The target is the GTP-dependent dephospho-CoA kinase of Candidatus Bathyarchaeota archaeon: MKIRRLTPTSRKKLQKPWGILIRGSPEQILEEFRKMVKEEKPSKIISVGDKVSQFLAAHGFPVHMFIVDGKVMRKPVVLSALSADEVLRVENPAGVITEQAFNTVMRAASRNRRIKIFVEGEEDLLAVPAALGAPEGAFLVYGQPGEGMVVVKVTAELKRLAREIYEEMEEVSKS

The starting nanobody, numbered sequentially along its chain, is: DVQLVESGGGLVQPGGSLRLSCAASESDAMNGKMAWYRQGPGEQRELVAVIKVLGATDYADSVKGRFTISRDNAKNMVYLLMSNLRPEDTAVYYCNRDRRGPWGQGTQVTVSS

This is the structural model for those sequences.
Amino acid sequence: MKIRRLTPTSRKKLQKPWGILIRGSPEQILEEFRKMVKEEKPSKIISVGDKVSQFLAAHGFPVHMFIVDGKVMRKPVVLSALSADEVLRVENPAGVITEQAFNTVMRAASRNRRIKIFVEGEEDLLAVPAALGAPEGAFLVYGQPGEGMVVVKVTAELKRLAREIYEEMEEVSKS
Amino acid sequence: DVQLVESGGGLVQPGGSLRLSCAASESDAMNGKMAWYRQGPGEQRELVAVIKVLGATDYADSVKGRFTISRDNAKNMVYLLMSNLRPEDTAVYYCNRDRRGPWGQGTQVTVSS
């Protein structure tokens, strides 16, 4: 199985937010996000991370794909409120994107179903295949309410950046 | 392999501030979640703050609103800005890759009047 590993160059490209960073109280973040959804009318909403996924679901946003690892501060969390038509499981060790995880997220992001992806490992980098697979006009949301939530509009430019990051990651061959 | 070196601790009065630094010997250390832990006298090591590779953060309830974790991937550094310090924050502070690998020596923070 092929994996791609972060390099200093690809990791540096991930340091700044990919989209609009919303700060403030949970109530302020909610109000601002509702405005963005009303104005932009995203075709899909994809969330990466357990807390942001729970926040969006709890406030009634129609999240089409959740990418979660089932833990907050290394403690298991109950994700029953994250309803989905389909649940998929992938393995994604820290600092890499596995070929299996890449393909699963890419295909899921384009499908017309509600999907929950459980990640064994770290889910953060799977924002890359999510951006690549999502239709233009979708929102990709990550970060954490109260600490800063990033809302990314999926555009051709974002897909170009996500592809550059993925292609600059080092492909690792087992011998 | 990967070495993480903590610094910036010291003696501070209640209500004071400190910034802890964690230097990673290799850029690979910064490829995943980074975290700060602390261990008080006679206590077990506890998770204080986490920062994910895309910058999402989380905190223990006891430090929420007072501590800020950040990372600088270009410099291979992780930081913990501690403000409004309390005597119960007294501990040796360690950074780590989410409880992986060997622990460093840590940096002592003492909050005393």

All structures and effects on binding are computed estimates, untested by experiment.

The model indicates that Gly32Lys+Asp58Lys greatly weakens the interface relative to the starting nanobody, which serves as the template. In the template, Gly32 of CDR1 grazes target Gly95 and Glu122, while Asp58 of CDR2 forms a salt bridge with target Lys51 and rests against Met73. The design has no reliable pose. Repulsion from target Lys51 is plausible, but the two substitutions cannot be separated.

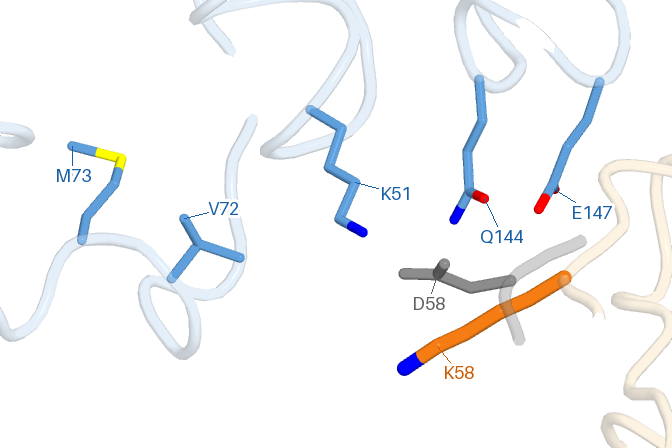
Asp58Lys is shown near target Lys51 and Met73, with the old side chain in gray, the new one in orange and target residues in blue. These views use one predicted model apiece and draw its polar contacts as dashes; only those that persist from model to model count as bonds in the text.

After Gly32Phe+Thr57Ala, predicted binding deteriorates, and the template is kept. Binder Phe32 lies against target Ala94, and position 57 in CDR2 trades a backbone hydrogen bond to target Gln144 for packing on Pro145. Binder Lys33 switches its salt bridge from target Asp69 to Glu122 and loses its backbone hydrogen bond to the latter, which may contribute to the decline.

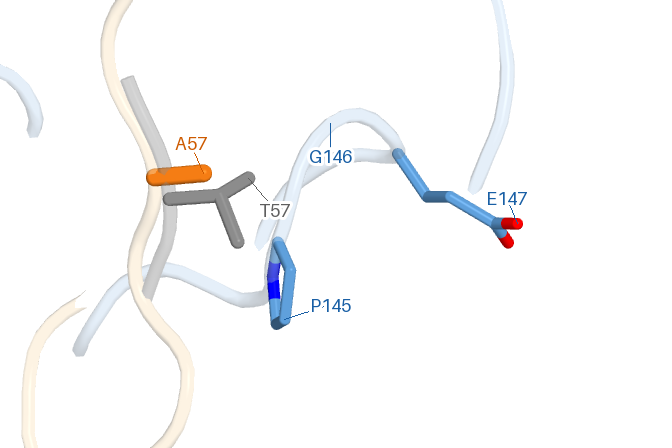
Thr57Ala is shown with target Pro145, Gly146 and Glu147.

Leu54Trp is flagged as probably binding much more loosely than the template and is discarded. Leu54 of CDR2 nestles among target Leu14, Asp124 and Tyr142, with a backbone hydrogen bond to Asp124. The tryptophan design cannot be placed with confidence, perhaps because the indole fits this partly hydrophobic site poorly.

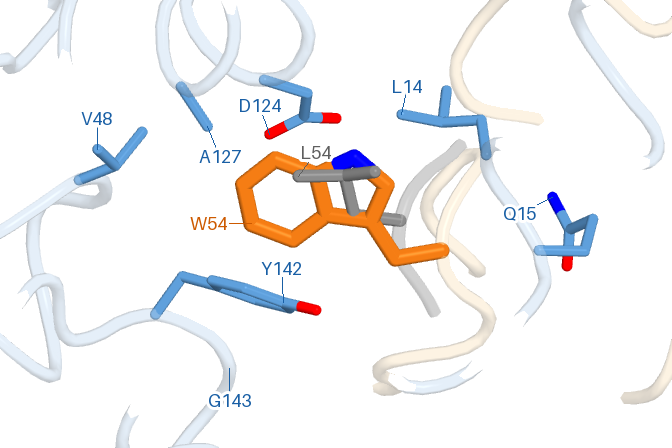
Leu54Trp is shown with target Leu14, Asp124 and Tyr142.

According to the model, Gly32Asn sharply weakens the interface, so glycine stays. No dependable pose emerges to replace its light contacts with target Gly95 and Glu122. The binder loop may need the backbone freedom that glycine allows.

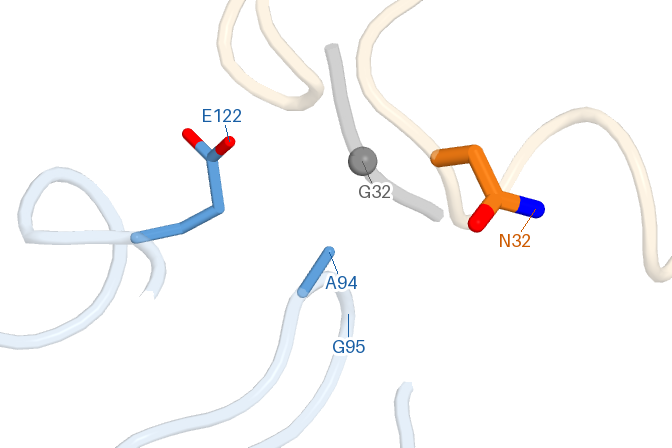
Gly32Asn is shown with target Ala94, Gly95 and Glu122.

With Leu54Asn, computed binding deteriorates severely, and the template stands. The pose is again uncertain. Asparagine is close to leucine in size but polar, suggesting that the site beside target Leu14 and Tyr142 needs hydrophobic character as well as a suitable shape.

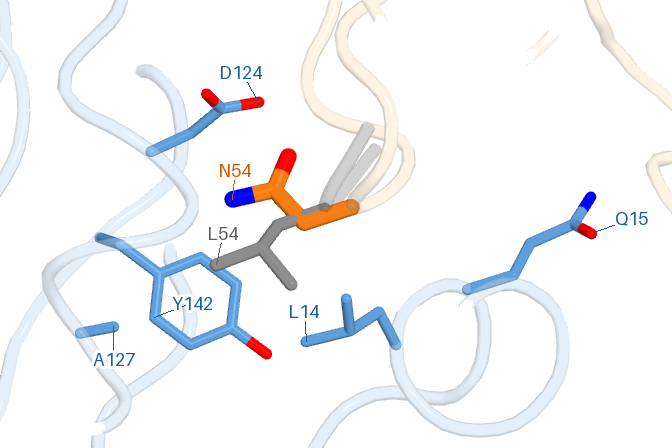
Leu54Asn is shown with target Leu14, Asp124 and Tyr142.

Asp98Met is predicted to bind more tightly than the template and replaces it. This CDR3 position gives up packing and a salt bridge with target Arg74, and the methionine only brushes target Glu122. Elsewhere, binder Asn31 gains packing on target Gly95, binder Lys33 a salt bridge to Glu123, and framework Asn73 a backbone hydrogen bond to Arg11. The local contacts do not explain the gain, which may come from these wider adjustments.

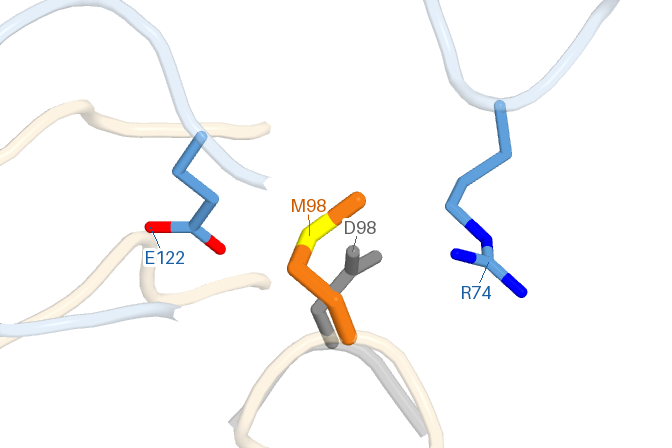
Asp98Met is shown with target Arg74 and Glu122.

The model finds that Thr57Asp greatly weakens the interface of this new template, and it is not adopted. The backbone hydrogen bond to target Gln144 gives way to a glancing contact with Glu147. The pose shifts, separating binder Ser27 and Met30 from target Arg11, and binder Leu47 from target Met73. Placing a carboxylate near the target's acidic Glu147 may be the cause.

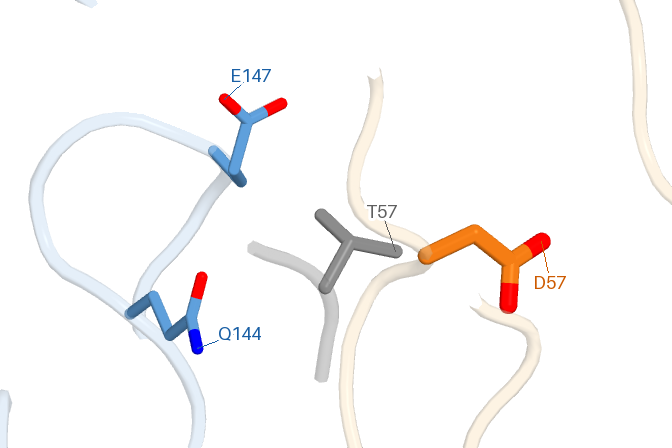
Thr57Asp is shown with target Gln144 and Glu147.

Following Thr57Ser+Tyr59His, predicted binding improves, and both substitutions join Asp98Met in the template. In CDR2, His59 hydrogen-bonds to target Glu147, against which tyrosine only packed. Ser57 loses the backbone hydrogen bond to target Gln144 and merely skims that residue and Glu147, so the bond appears dispensable. The histidine contact is a plausible source of the gain, though neither substitution is examined alone.

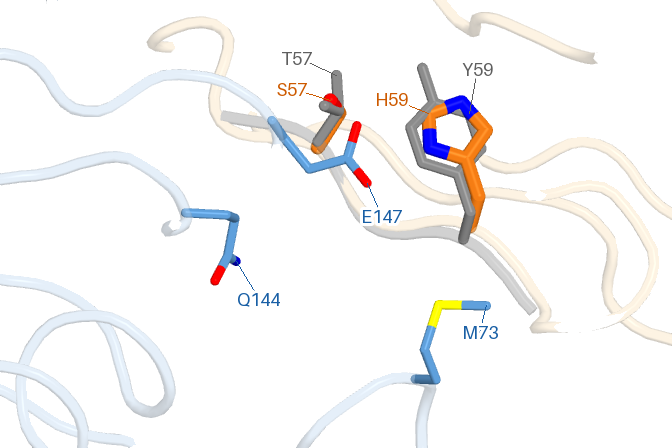
Thr57Ser+Tyr59His is shown with target Met73, Gln144 and Glu147.

Leu54Asp+Ser57Lys is expected to bind far more loosely than the template and is dropped. Without a credible pose, the new contacts are unknown. Binder Ser57 had little contact to lose, whereas aspartate at 54 would remove hydrophobic packing and bring a negative charge near target Asp124. Either substitution could contribute.

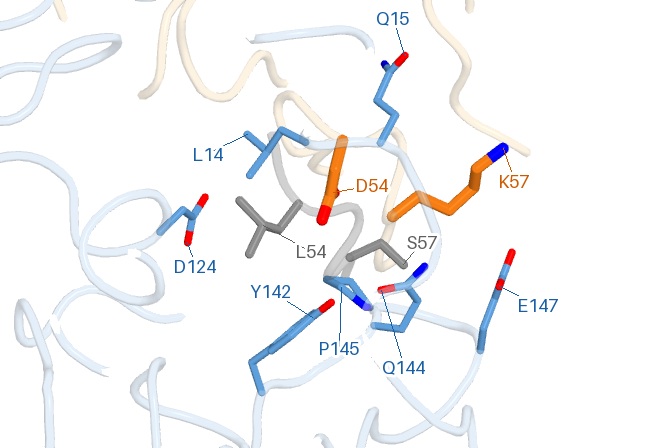
Leu54Asp+Ser57Lys is shown with target Leu14, Asp124, Tyr142, Gln144 and Glu147.

In the model, Val50Ile+Leu54Lys weakens the interface severely, leaving the template unchanged. Ile50 in CDR2 contacts target Met73 just as valine did. Lys54 still lies against target Leu14 and Tyr142 and adds a hydrogen bond to the Leu14 backbone, but loses both the packing and the backbone hydrogen bond with Asp124. That loss is a likely cost, although an effect of Ile50 cannot be excluded.

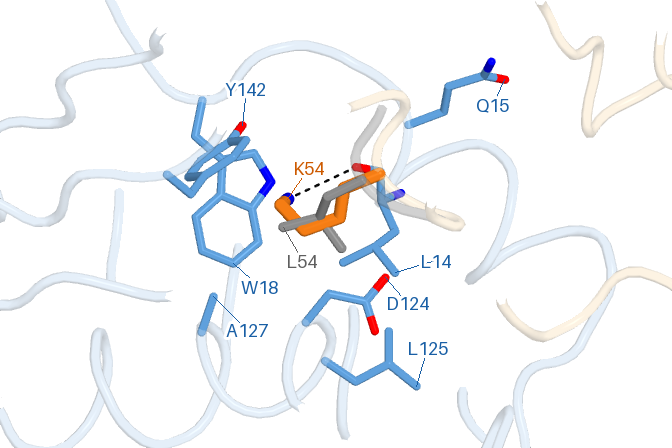
Leu54Lys is shown with target Leu14, Asp124 and Tyr142.

After Val53Tyr+Arg99Gln, modeled binding falls steeply, and neither substitution is kept. Tyr53 in CDR2 preserves valine's contacts with target Leu14, Leu125 and Asp124 and also reaches Leu6. Gln99 in CDR3 removes a positive charge near target Arg74 and makes no lasting contact. Both look harmless locally, yet binder Asn31 loses its hydrogen bond to the target Leu6 backbone, and framework Asn73 and Ala74 lose packing on target Arg11 and Lys12. The larger ring may displace these contacts.

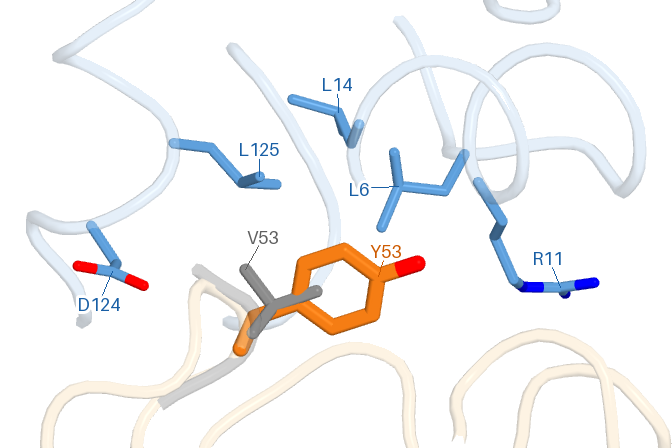
Val53Tyr is shown with target Leu6, Leu14, Asp124 and Leu125.

Gly32Ser is predicted to be much looser than the template and is set aside. Like glycine, serine lightly touches target Ala94 and Glu122, though it no longer meets Gly95. Binder Met30 and Asn31 gain contacts, while binder Asn73 loses its backbone hydrogen bond to target Arg11 and binder Arg100 its salt bridge to Glu122. This mixed exchange does not readily explain so large a drop, but a backbone preference for glycine might.

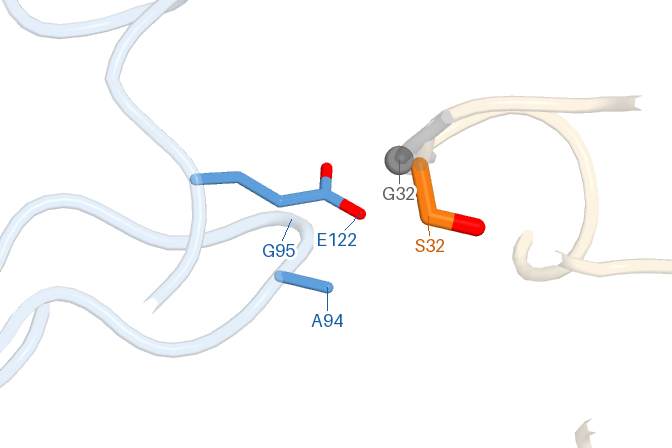
Gly32Ser is shown with target Ala94, Gly95 and Glu122.

The model suggests that Lys33Asn+Asp58Ser greatly weakens the interface, so the template is retained. Two salt bridges disappear, from binder Lys33 to target Asp69 and from binder Asp58 to target Lys51. Asn33 keeps the backbone hydrogen bond to target Glu122 and adds a hydrogen bond to Asp124, while Ser58 rests on target Glu147. The pose moves, and binder Lys52 pairs with target Asp124 instead of Glu123. Neutral polar groups apparently cannot replace both charges at once.

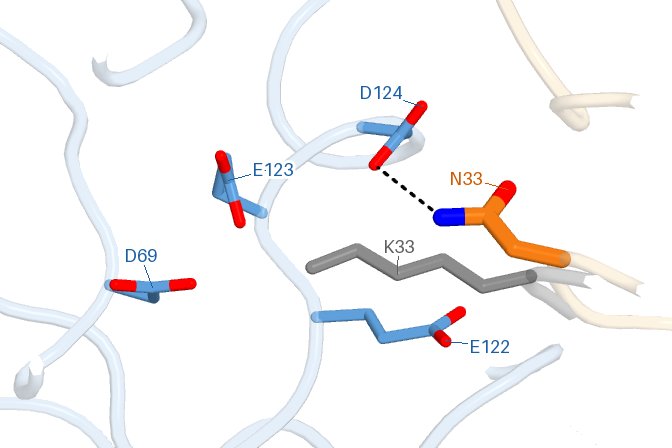
Lys33Asn is shown with target Asp69, Glu122 and Asp124.

With Leu54Tyr+Ser57Lys, expected binding deteriorates sharply, and the design is not carried forward. Tyr54 still packs against target Leu14, Asp124 and Tyr142, but both it and binder Val53 lose their backbone hydrogen bonds to Asp124. Lys57, like serine, scarcely reaches target Gln144 and Glu147. The aromatic ring may push CDR2 out of register, although its effect is not isolated.

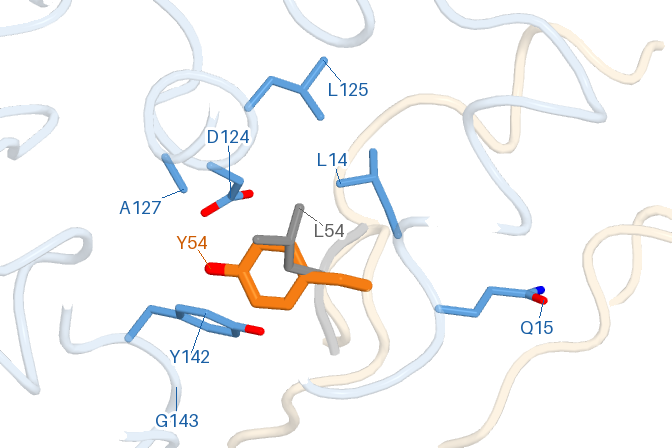
Leu54Tyr is shown with target Leu14, Asp124, Leu125 and Tyr142.

Asp58Arg+Arg100Leu is flagged by the model as probably looser than the template and is rejected. Binder Arg58 lies along target Gln144 and Glu147, but puts a like charge beside Lys51 where there was a salt bridge. Leu100 in CDR3 forfeits the salt bridge to target Glu122 and finds no stable partner. Either lost charge pair could account for the decline.

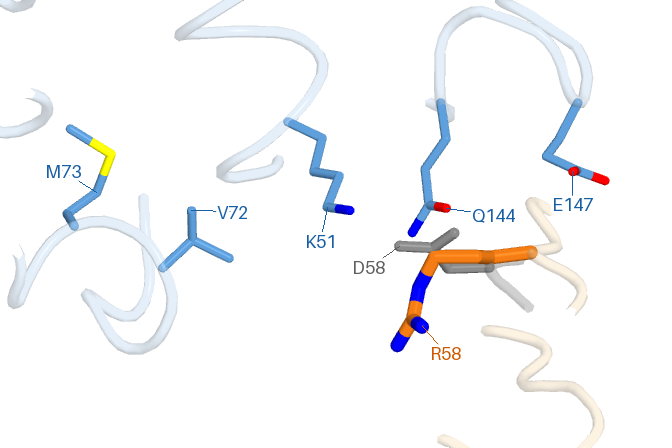
Asp58Arg is shown with target Lys51, Gln144 and Glu147.

The best design, Thr57Ser+Tyr59His+Asp98Met, has a confidently modeled interface and is predicted to bind far better than the starting nanobody: DVQLVESGGGLVQPGGSLRLSCAASESDAMNGKMAWYRQGPGEQRELVAVIKVLGASDHADSVKGRFTISRDNAKNMVYLLMSNLRPEDTAVYYCNRMRRGPWGQGTQVTVSS

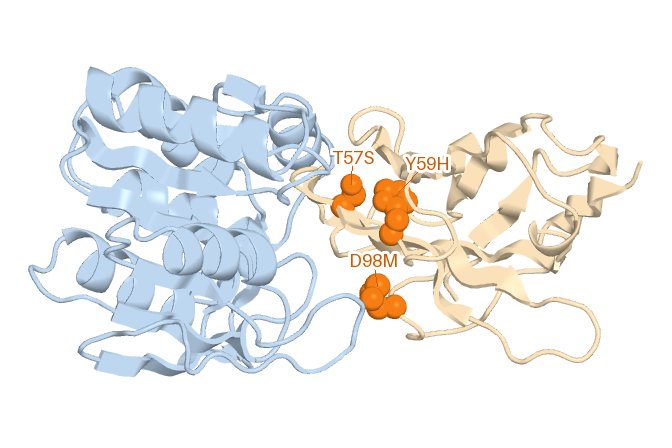
The final complex is shown with the target in pale blue, the binder in pale orange and the side chains of Thr57Ser+Tyr59His+Asp98Met as orange spheres.

The predictions favor a binder whose CDR2 sets the aliphatic Val53 and Leu54 against target Leu14, Leu125 and Tyr142, with both making backbone hydrogen bonds to Asp124. Complementary charges surround this core: binder Lys33, Lys52, Asp58 and Arg100 pair with target Asp69, Glu123, Lys51 and Glu122, respectively. Binder Ser27, Asn31 and Asn73 hold target Arg11, and binder Leu47 and Val50 cover target Met73. Methionine is preferred to aspartate at binder position 98, where it lies against target Arg74 in the final complex, and a small, neutral Ser57 is favored together with a hydrogen-bonding His59.

The predictions argue against replacing binder Gly32, putting aromatic, polar or charged side chains at 54, or placing aspartate at 57. Evidence from paired substitutions also discourages enlarging Val53 and removing or reversing the charges at 33, 58 and 100.